Changing a nanobody against an actinomycete VOC domain protein

The target is a VOC domain-containing protein from Actinomycetes.

Target sequence: MSPNALWLPYQVSDVDSAVRYFTDHIGLSQVDEWRRDGEHGAVLRVADGAYLEFVSPQMGSQPETVVPLAFELSSVREVDELFIRWSPSDEDIVHRPHTYPRGHYGFELRGGPAGAHVMVWSES

Starting nanobody, numbered sequentially along the chain: DVQLVESGGGSVQAGGSLRLSCAASGRKFILIFSAWFRQAPGKEREFVVAIKGSNGSTSYADSVKGRFTISVDNAKDTVYLQMNSLKPEDTAVYYCAALVRLLDTGRPYVYWGLGTQVTVSS

A model of the two together, with the target as the first chain:
């Protein structure tokens, strides 16, 4: 038996900025949004059964551990083209495009929503 | 459309220098970002250097920092890679790439050159 989906909920102070980060840079689609009872939320679809959810903090909420995100692309060329389209400033680059010892190719940026690191990679 | 053509490759002995050019022609554009990548036979492609069109900020791979310098001549729509203190491990095909915004549509596109060979003998 396998789960139908994985949902990753993130608390962010600015839901619109978090959404734009992934729609502008990764090209994800927003599939839901709500504004209710002082809460703002949005859902992005990453792939079939994979979702990012951004929700504004609730009164009295506590900081949560932020999980880094790794997006798999189909090829080395797509990784390089995404890096070029992203055009990151040097200060945001944790790792430039390179081959990791285990053979995958990718790059890593800091400064994603809630401070998350974002990795983009492919099998090489 | 926009075409990128690399030139300036060739053979040189270790310690020597080469200057690669990546000249753009075709439709008019604003350069947003440009980068050089390289690939040696039997190895994966690797990043070498990038430059932002907006402010000239650069990013270099550690293996080339201090030896390679990227620059842009906007009047000629050409990106240069000055390679000094060359080592045999720099032997590769060098590819330039550019993210441009086309002036007539306002839309951004990525273009790649076909590559130029650099060979450094010991």
């Amino acid at each position: 038996m396998s789960p139908n989906a994985l949902w990753l909920p993130y608390q962010v102070s600015d839901v619109d900025s978090a959404v734009r980060y992934f729609t502008d840079h990764i090209g994800l689609s927003q599939v839901d949004e709500w504004r209710r009872d002082g809460e703002h939320g949005a859902v992005l679809r990453v792939a079939d059964g994979a979702y990012l959810e951004f929700v504004s903090p609730q009164m009295g909420s506590q900081p949560e551990t932020v999980v880094p995100l790794a997006f798999e692309l189909s090829s080395v060329r797509e990784v390089d083209e995404l890096f070029i389209r992203w055009s990151p400033s040097d200060e945001d680059i944790v790792h430039r495009p390179h081959t990791y010892p285990r053979g995958h190719y990718g790059f890593e940026l800091r400064g994603g929503p809630a401070g998350a690191h974002v990795m983009v990679w492919s099998e090489s | 459309d926009v075409q990128l053509v690399e030139s300036g490759g060739g053979s040189v002995q270790a310690g020597g220098s080469l200057r690669l050019s990546c000249a753009a022609s075709g439709r008019k554009f604003i350069l947003i970002f440009s980068a050089w990548f390289r690939q040696a036979p039997g190895k994966e492609r690797e990043f070498v250097v990038a430059i932002k069109g907006s402010n000239g900020s650069t990013s270099y791979a550690d293996s080339v920092k201090g030896r390679f310098t990227i620059s842009v001549d906007n009047a000629k729509d050409t990106v240069y890679l000055q390679m000094n203190s060359l080592k045999p491990e720099d032997t590769a095909v060098y590819y330039c790439a550019a993210l441009v915004r086309l002036l007539d549509t306002g839309r951004p596109y990525v273009y790649w050159g076909l590559g130029t060979q650099v060979t450094v003998s010991s």

All structures and binding outcomes here are predicted by computer, and none is measured.

The first variant combines F33W in CDR1, S59T in CDR2 and V110L in CDR3, and is predicted to bind far more weakly than its parent, the starting design. In the parent, F33 rests on target F83, I84 and S87, S59 hydrogen-bonds to target D90 and R96, and V110 lies against target I84 and R85. Each new side chain is larger, so crowding is plausible, but the variant has no reliable placement and no single change can be blamed.

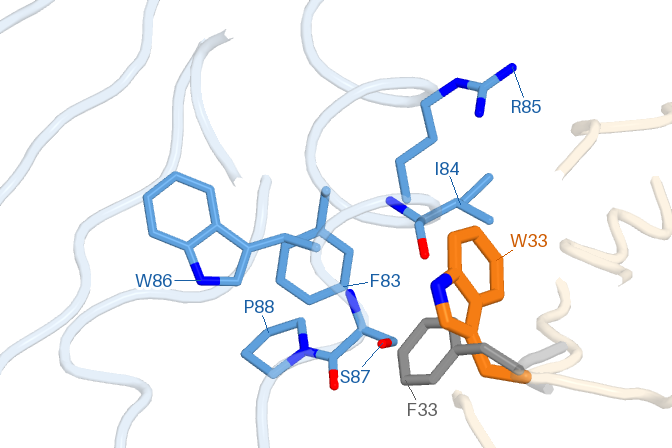
F33W laid onto the parent's pose near target F83, I84 and S87, with the old side chain gray, the new one orange and the target's residues blue. Dashes in these pictures mark polar contacts in a single prediction; only those that persist from model to model count as bonds in the text.

L99I, in CDR3, is predicted to be strongly deleterious. The parent's leucine sits against I84 and R85 of a target helix, whereas the isoleucine variant finds no dependable binding position. Isoleucine is equally large but branches nearer the backbone, which suggests that shape matters here.

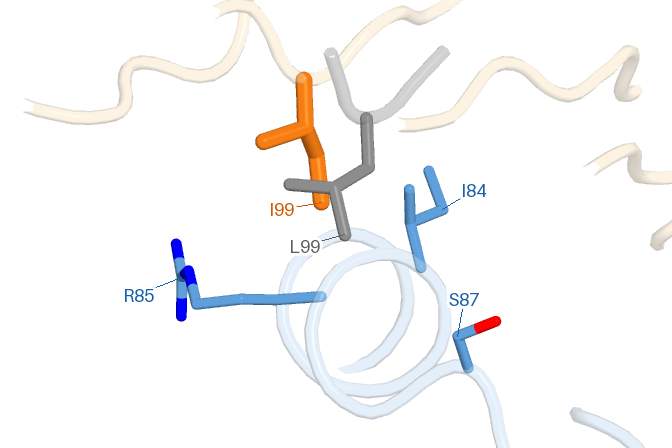
L99I beside target I84, R85 and S87.

With P108K, also in CDR3, the nanobody is predicted to bind more tightly. Proline and lysine both only graze target R85, so the contacts do not explain the gain, though removing proline may let the loop relax. This variant becomes the parent.

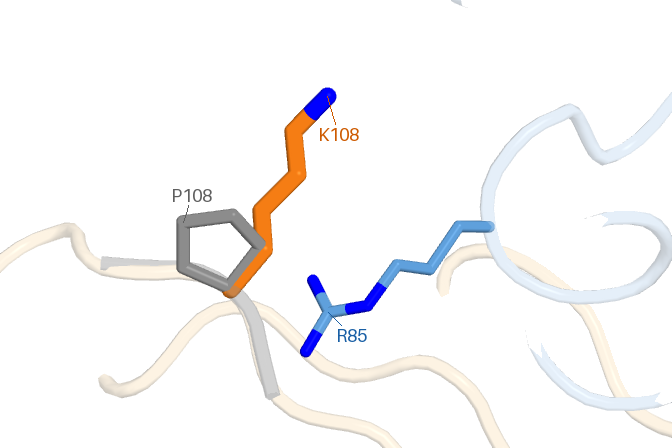
P108K beside target R85.

Y109K, at the next position, is predicted to destabilize the complex. Either side chain just brushes target R85, but binder F33 loses target F83 and P88, and binder K52 loses its hydrogen bond to the backbone of target S87. A second lysine near the arginine may add repulsion, or the tyrosine may support the loop.

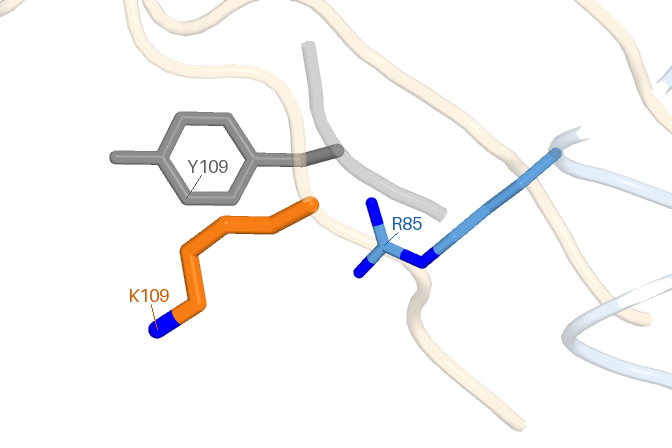
Y109K beside target R85.

Together, K28T and F33Y in CDR1 and K108L in CDR3 give a variant that is superior by the score. Position 28 has no lasting target contact, and 108 stays on the fringe of target R85. Y33 keeps target I84 and S87 but gives up F83 and P88.

Elsewhere, binder R45 gains backbone hydrogen bonding with target T99, and binder E46 meets target H98. Binder K52 and Y60 lose their bonds to target S87 and R96, and binder S59 packs less against target D90. The grip seems to shift toward the target's strand, though no one change can take the credit. All three are carried forward.

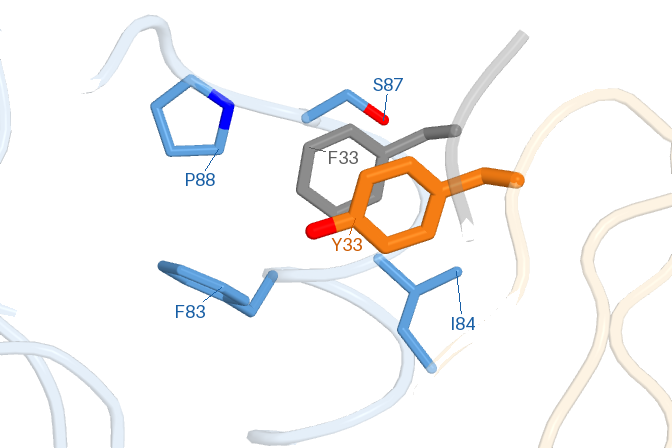
F33Y beside target F83, I84, S87 and P88.

Combining Y33D with the CDR3 changes A97I and Y109K is predicted to weaken binding greatly, and leaves the placement uncertain. Aspartate replaces a ring with a charge beside hydrophobic target I84, and isoleucine adds bulk where alanine only skimmed that residue. Y109K, near target R85, has already scored poorly alone, so any of the three may contribute.

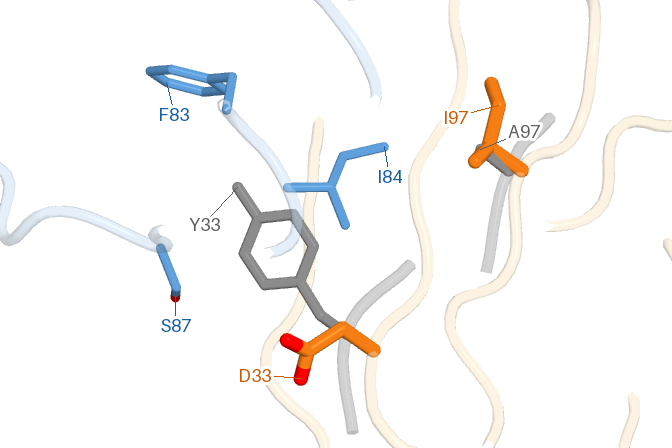
Y33D and A97I near target F83, I84 and S87.

L108Y is far inferior by the score. Tyrosine makes no more of target R85 than leucine does, while binder R45 loses its packing on target V76 and its backbone pairing with T99, and moves away from target R77. The larger ring may disturb how the nanobody sits, but local contacts do not show how.

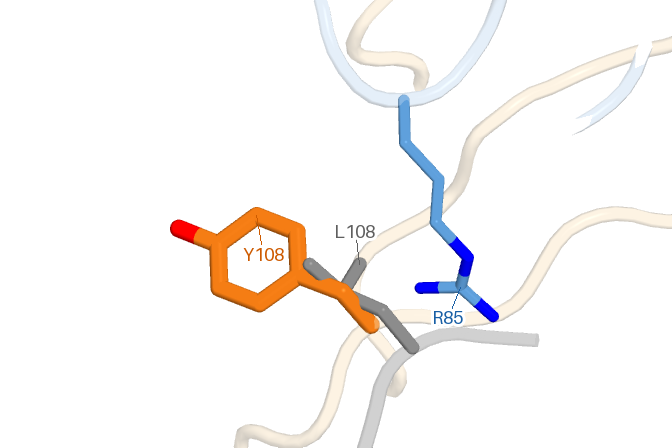
L108Y beside target R85.

The change Y33K is predicted to destabilize the complex severely. Lysine still reaches target I84 and S87 and even adds a hydrogen bond to S87, yet the backbone pairing of binder R45 with target T99 disappears, as does binder E46's contact with target H98. A new hydrogen bond apparently cannot replace an aromatic ring on this patch.

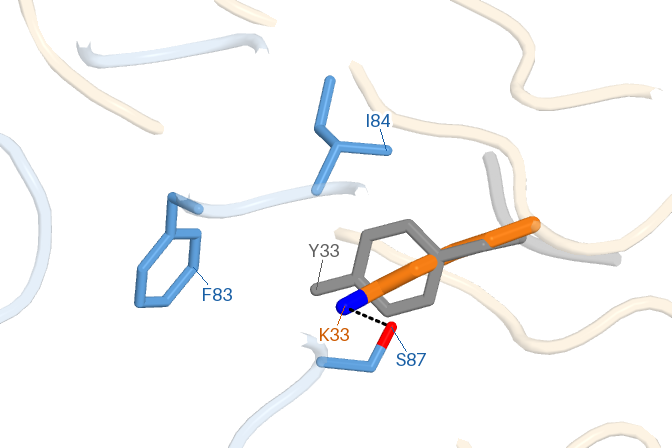
Y33K beside target F83, I84 and S87.

A variant with S59L, L99R and L108A is predicted to bind much more weakly, with no trustworthy pose. It removes the hydroxyl that bonds to target D90 and R96, puts a positive charge where leucine met target I84 and R85, and shortens peripheral residue 108. Arginine facing arginine is a plausible cause, but it is not tested alone.

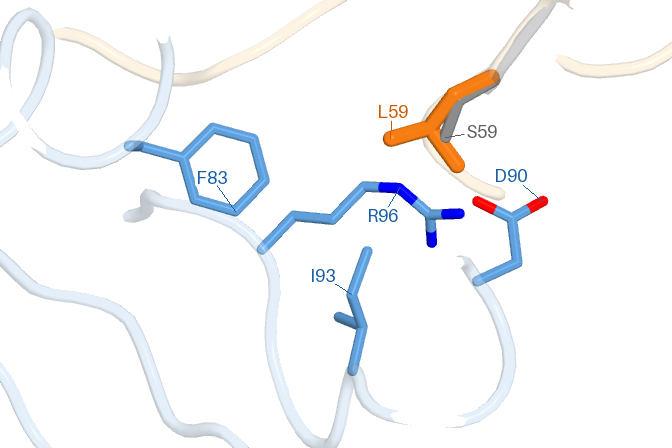
S59L laid onto the parent's pose near target F83, D90, I93 and R96.

For V110A, the prediction is a large loss of binding. The parent's valine nestles against target E81, I84 and R85, and with alanine the nanobody cannot be placed with confidence. The lone methyl group probably covers too little of the helix.

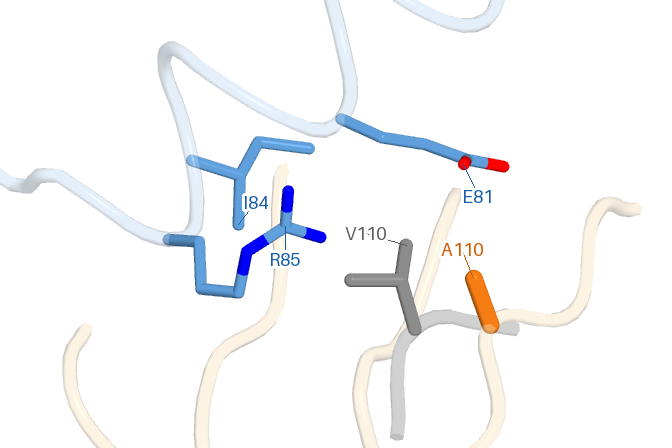
V110A beside target E81, I84 and R85.

N55D in CDR2, made with L108K and Y109D, is predicted to be about neutral. Position 55 stays clear of the target, and 108 and 109 remain at the edge of target R85, so neither aspartate forms a salt bridge with the target. Binder K52 regains its hydrogen bond to target S87 and packs against it, without net benefit. The parent is kept.

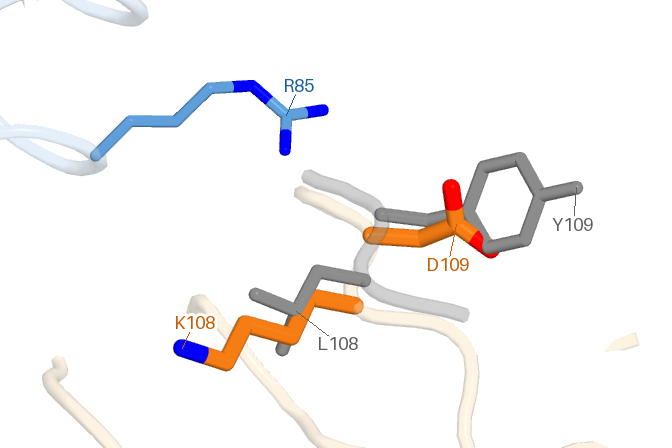
L108K and Y109D beside target R85.

V110I is predicted to stabilize the complex. Isoleucine meets the same target residues as valine, E81, I84 and R85, and its extra carbon probably fills the space better, consistent with the result for alanine. Binder Y60 recovers its backbone hydrogen bond to target R96, although binder K65 comes near that like charge and binder L99 loses target R85. This variant is the new parent.

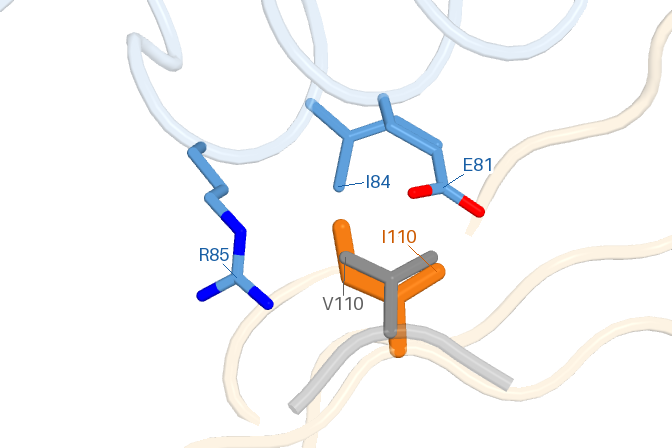
V110I beside target E81, I84 and R85.

On its own, L108K is predicted to be deleterious. Contact with target R85 stays marginal. Binder K52 again engages target S87, but binder R45 and E46 lose their backbone pairing with target T99 and packing on H98, respectively. Lysine thus outscores proline in an earlier parent but trails leucine here, perhaps through indirect effects on the pose.

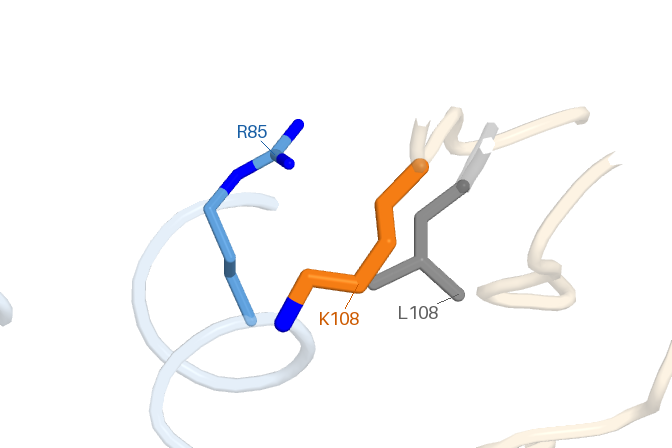
L108K beside target R85.

The combination of S59P, Y109P and I110L is far inferior by the score and yields no convincing complex. Proline cannot supply serine's hydrogen bonds to target D90 and R96, both prolines constrain the backbone, and leucine reshapes the contact with target E81, I84 and R85. These effects cannot be separated.

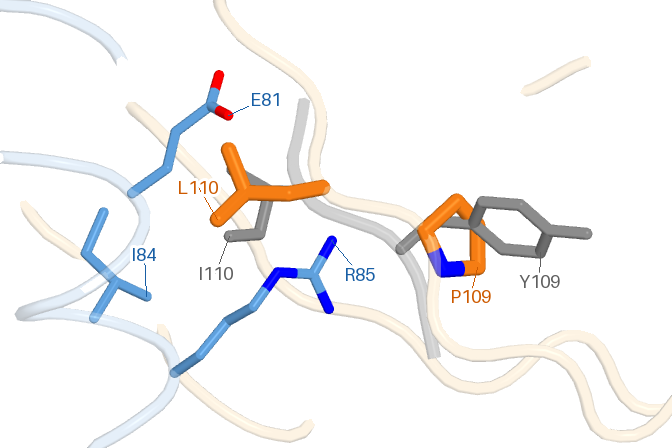
I110L and Y109P near target E81, I84 and R85.

G53S, in CDR2, leaves predicted binding essentially unchanged. Neither glycine nor serine holds a contact with the target, so the added hydroxyl has no partner there. The parent keeps its glycine.

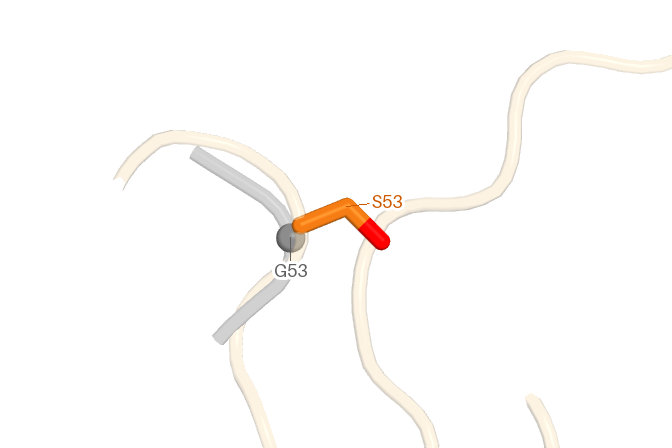
G53S, with no target residue close enough to be drawn.

When Y33R, L99I and I110P are made together, predicted binding falls sharply and the pose is undefined. All three parent residues contact target I84. L99I and a positive charge at 33 have each been costly alone, and proline may further distort CDR3.

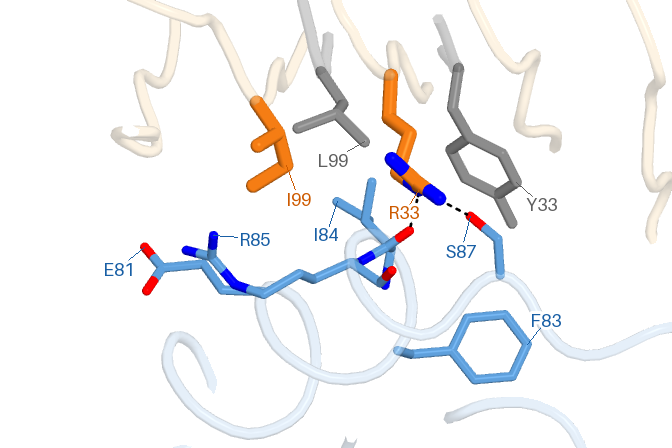
Y33R and L99I near target E81, F83, I84, R85 and S87.

S59L alone is predicted to be roughly neutral. Leucine trades serine's hydrogen bonds to target D90 and R96 for packing on F83, D90 and I93. Binder D62 gains a salt bridge to target R96 and binder L99 regains target R85, while binder W112 loses target I84. The exchange appears to balance, which suggests that S59L alone does not account for the earlier loss with L99R and L108A. The parent keeps serine.

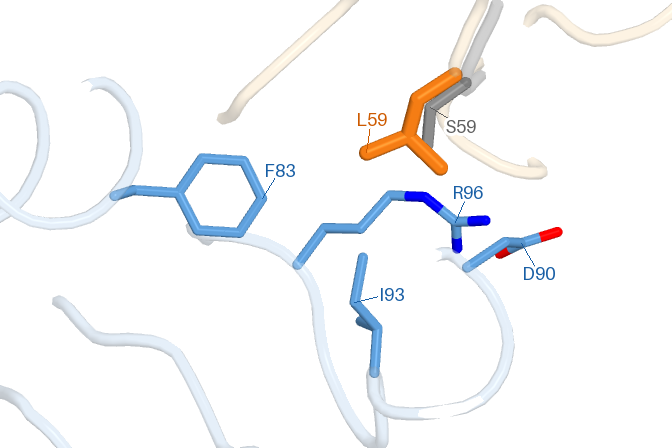
S59L beside target F83, D90, I93 and R96.

The best design carries K28T, F33Y, P108L and V110I. It is predicted to bind far more tightly than the starting nanobody, with moderate confidence in the modelled interface.

Final sequence: DVQLVESGGGSVQAGGSLRLSCAASGRTFILIYSAWFRQAPGKEREFVVAIKGSNGSTSYADSVKGRFTISVDNAKDTVYLQMNSLKPEDTAVYYCAALVRLLDTGRLYIYWGLGTQVTVSS

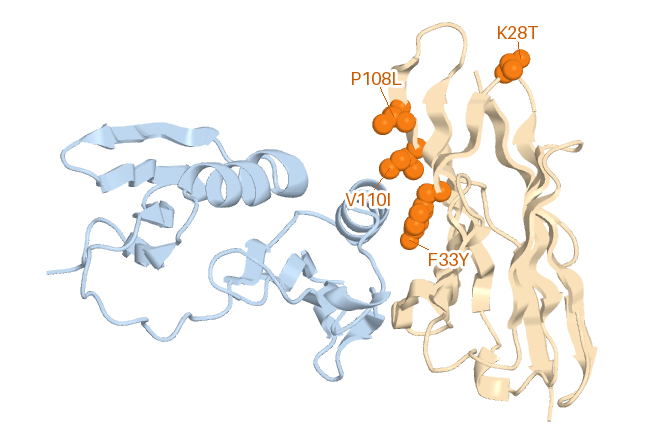
The final complex, with the target pale blue, the binder pale orange and the side chains that differ from the start as orange spheres.

The predictions favor a binder that surrounds target I84 and its helix with well-fitted, largely nonpolar side chains: an aromatic tyrosine or phenylalanine at 33, leucine at 99 and isoleucine at 110, alongside framework F37 and W112. The framework also supplies R45, which forms a salt bridge with target D80 and pairs with the backbone of T99, E46 against target H98, and F47 against target F83, R96 and P97. These framework residues are never varied, so their importance is inferred from contacts.

At the edges, the predictions prefer leucine at binder position 108 and accept serine or leucine at 59. They disfavor lysine at 33 or 109, isoleucine at 99, tyrosine at 108 and alanine at 110. Added hydrogen bonds near target S87 bring no predicted gain in these variants, so the snug fit on the helix and the pairing with the strand are the features to preserve.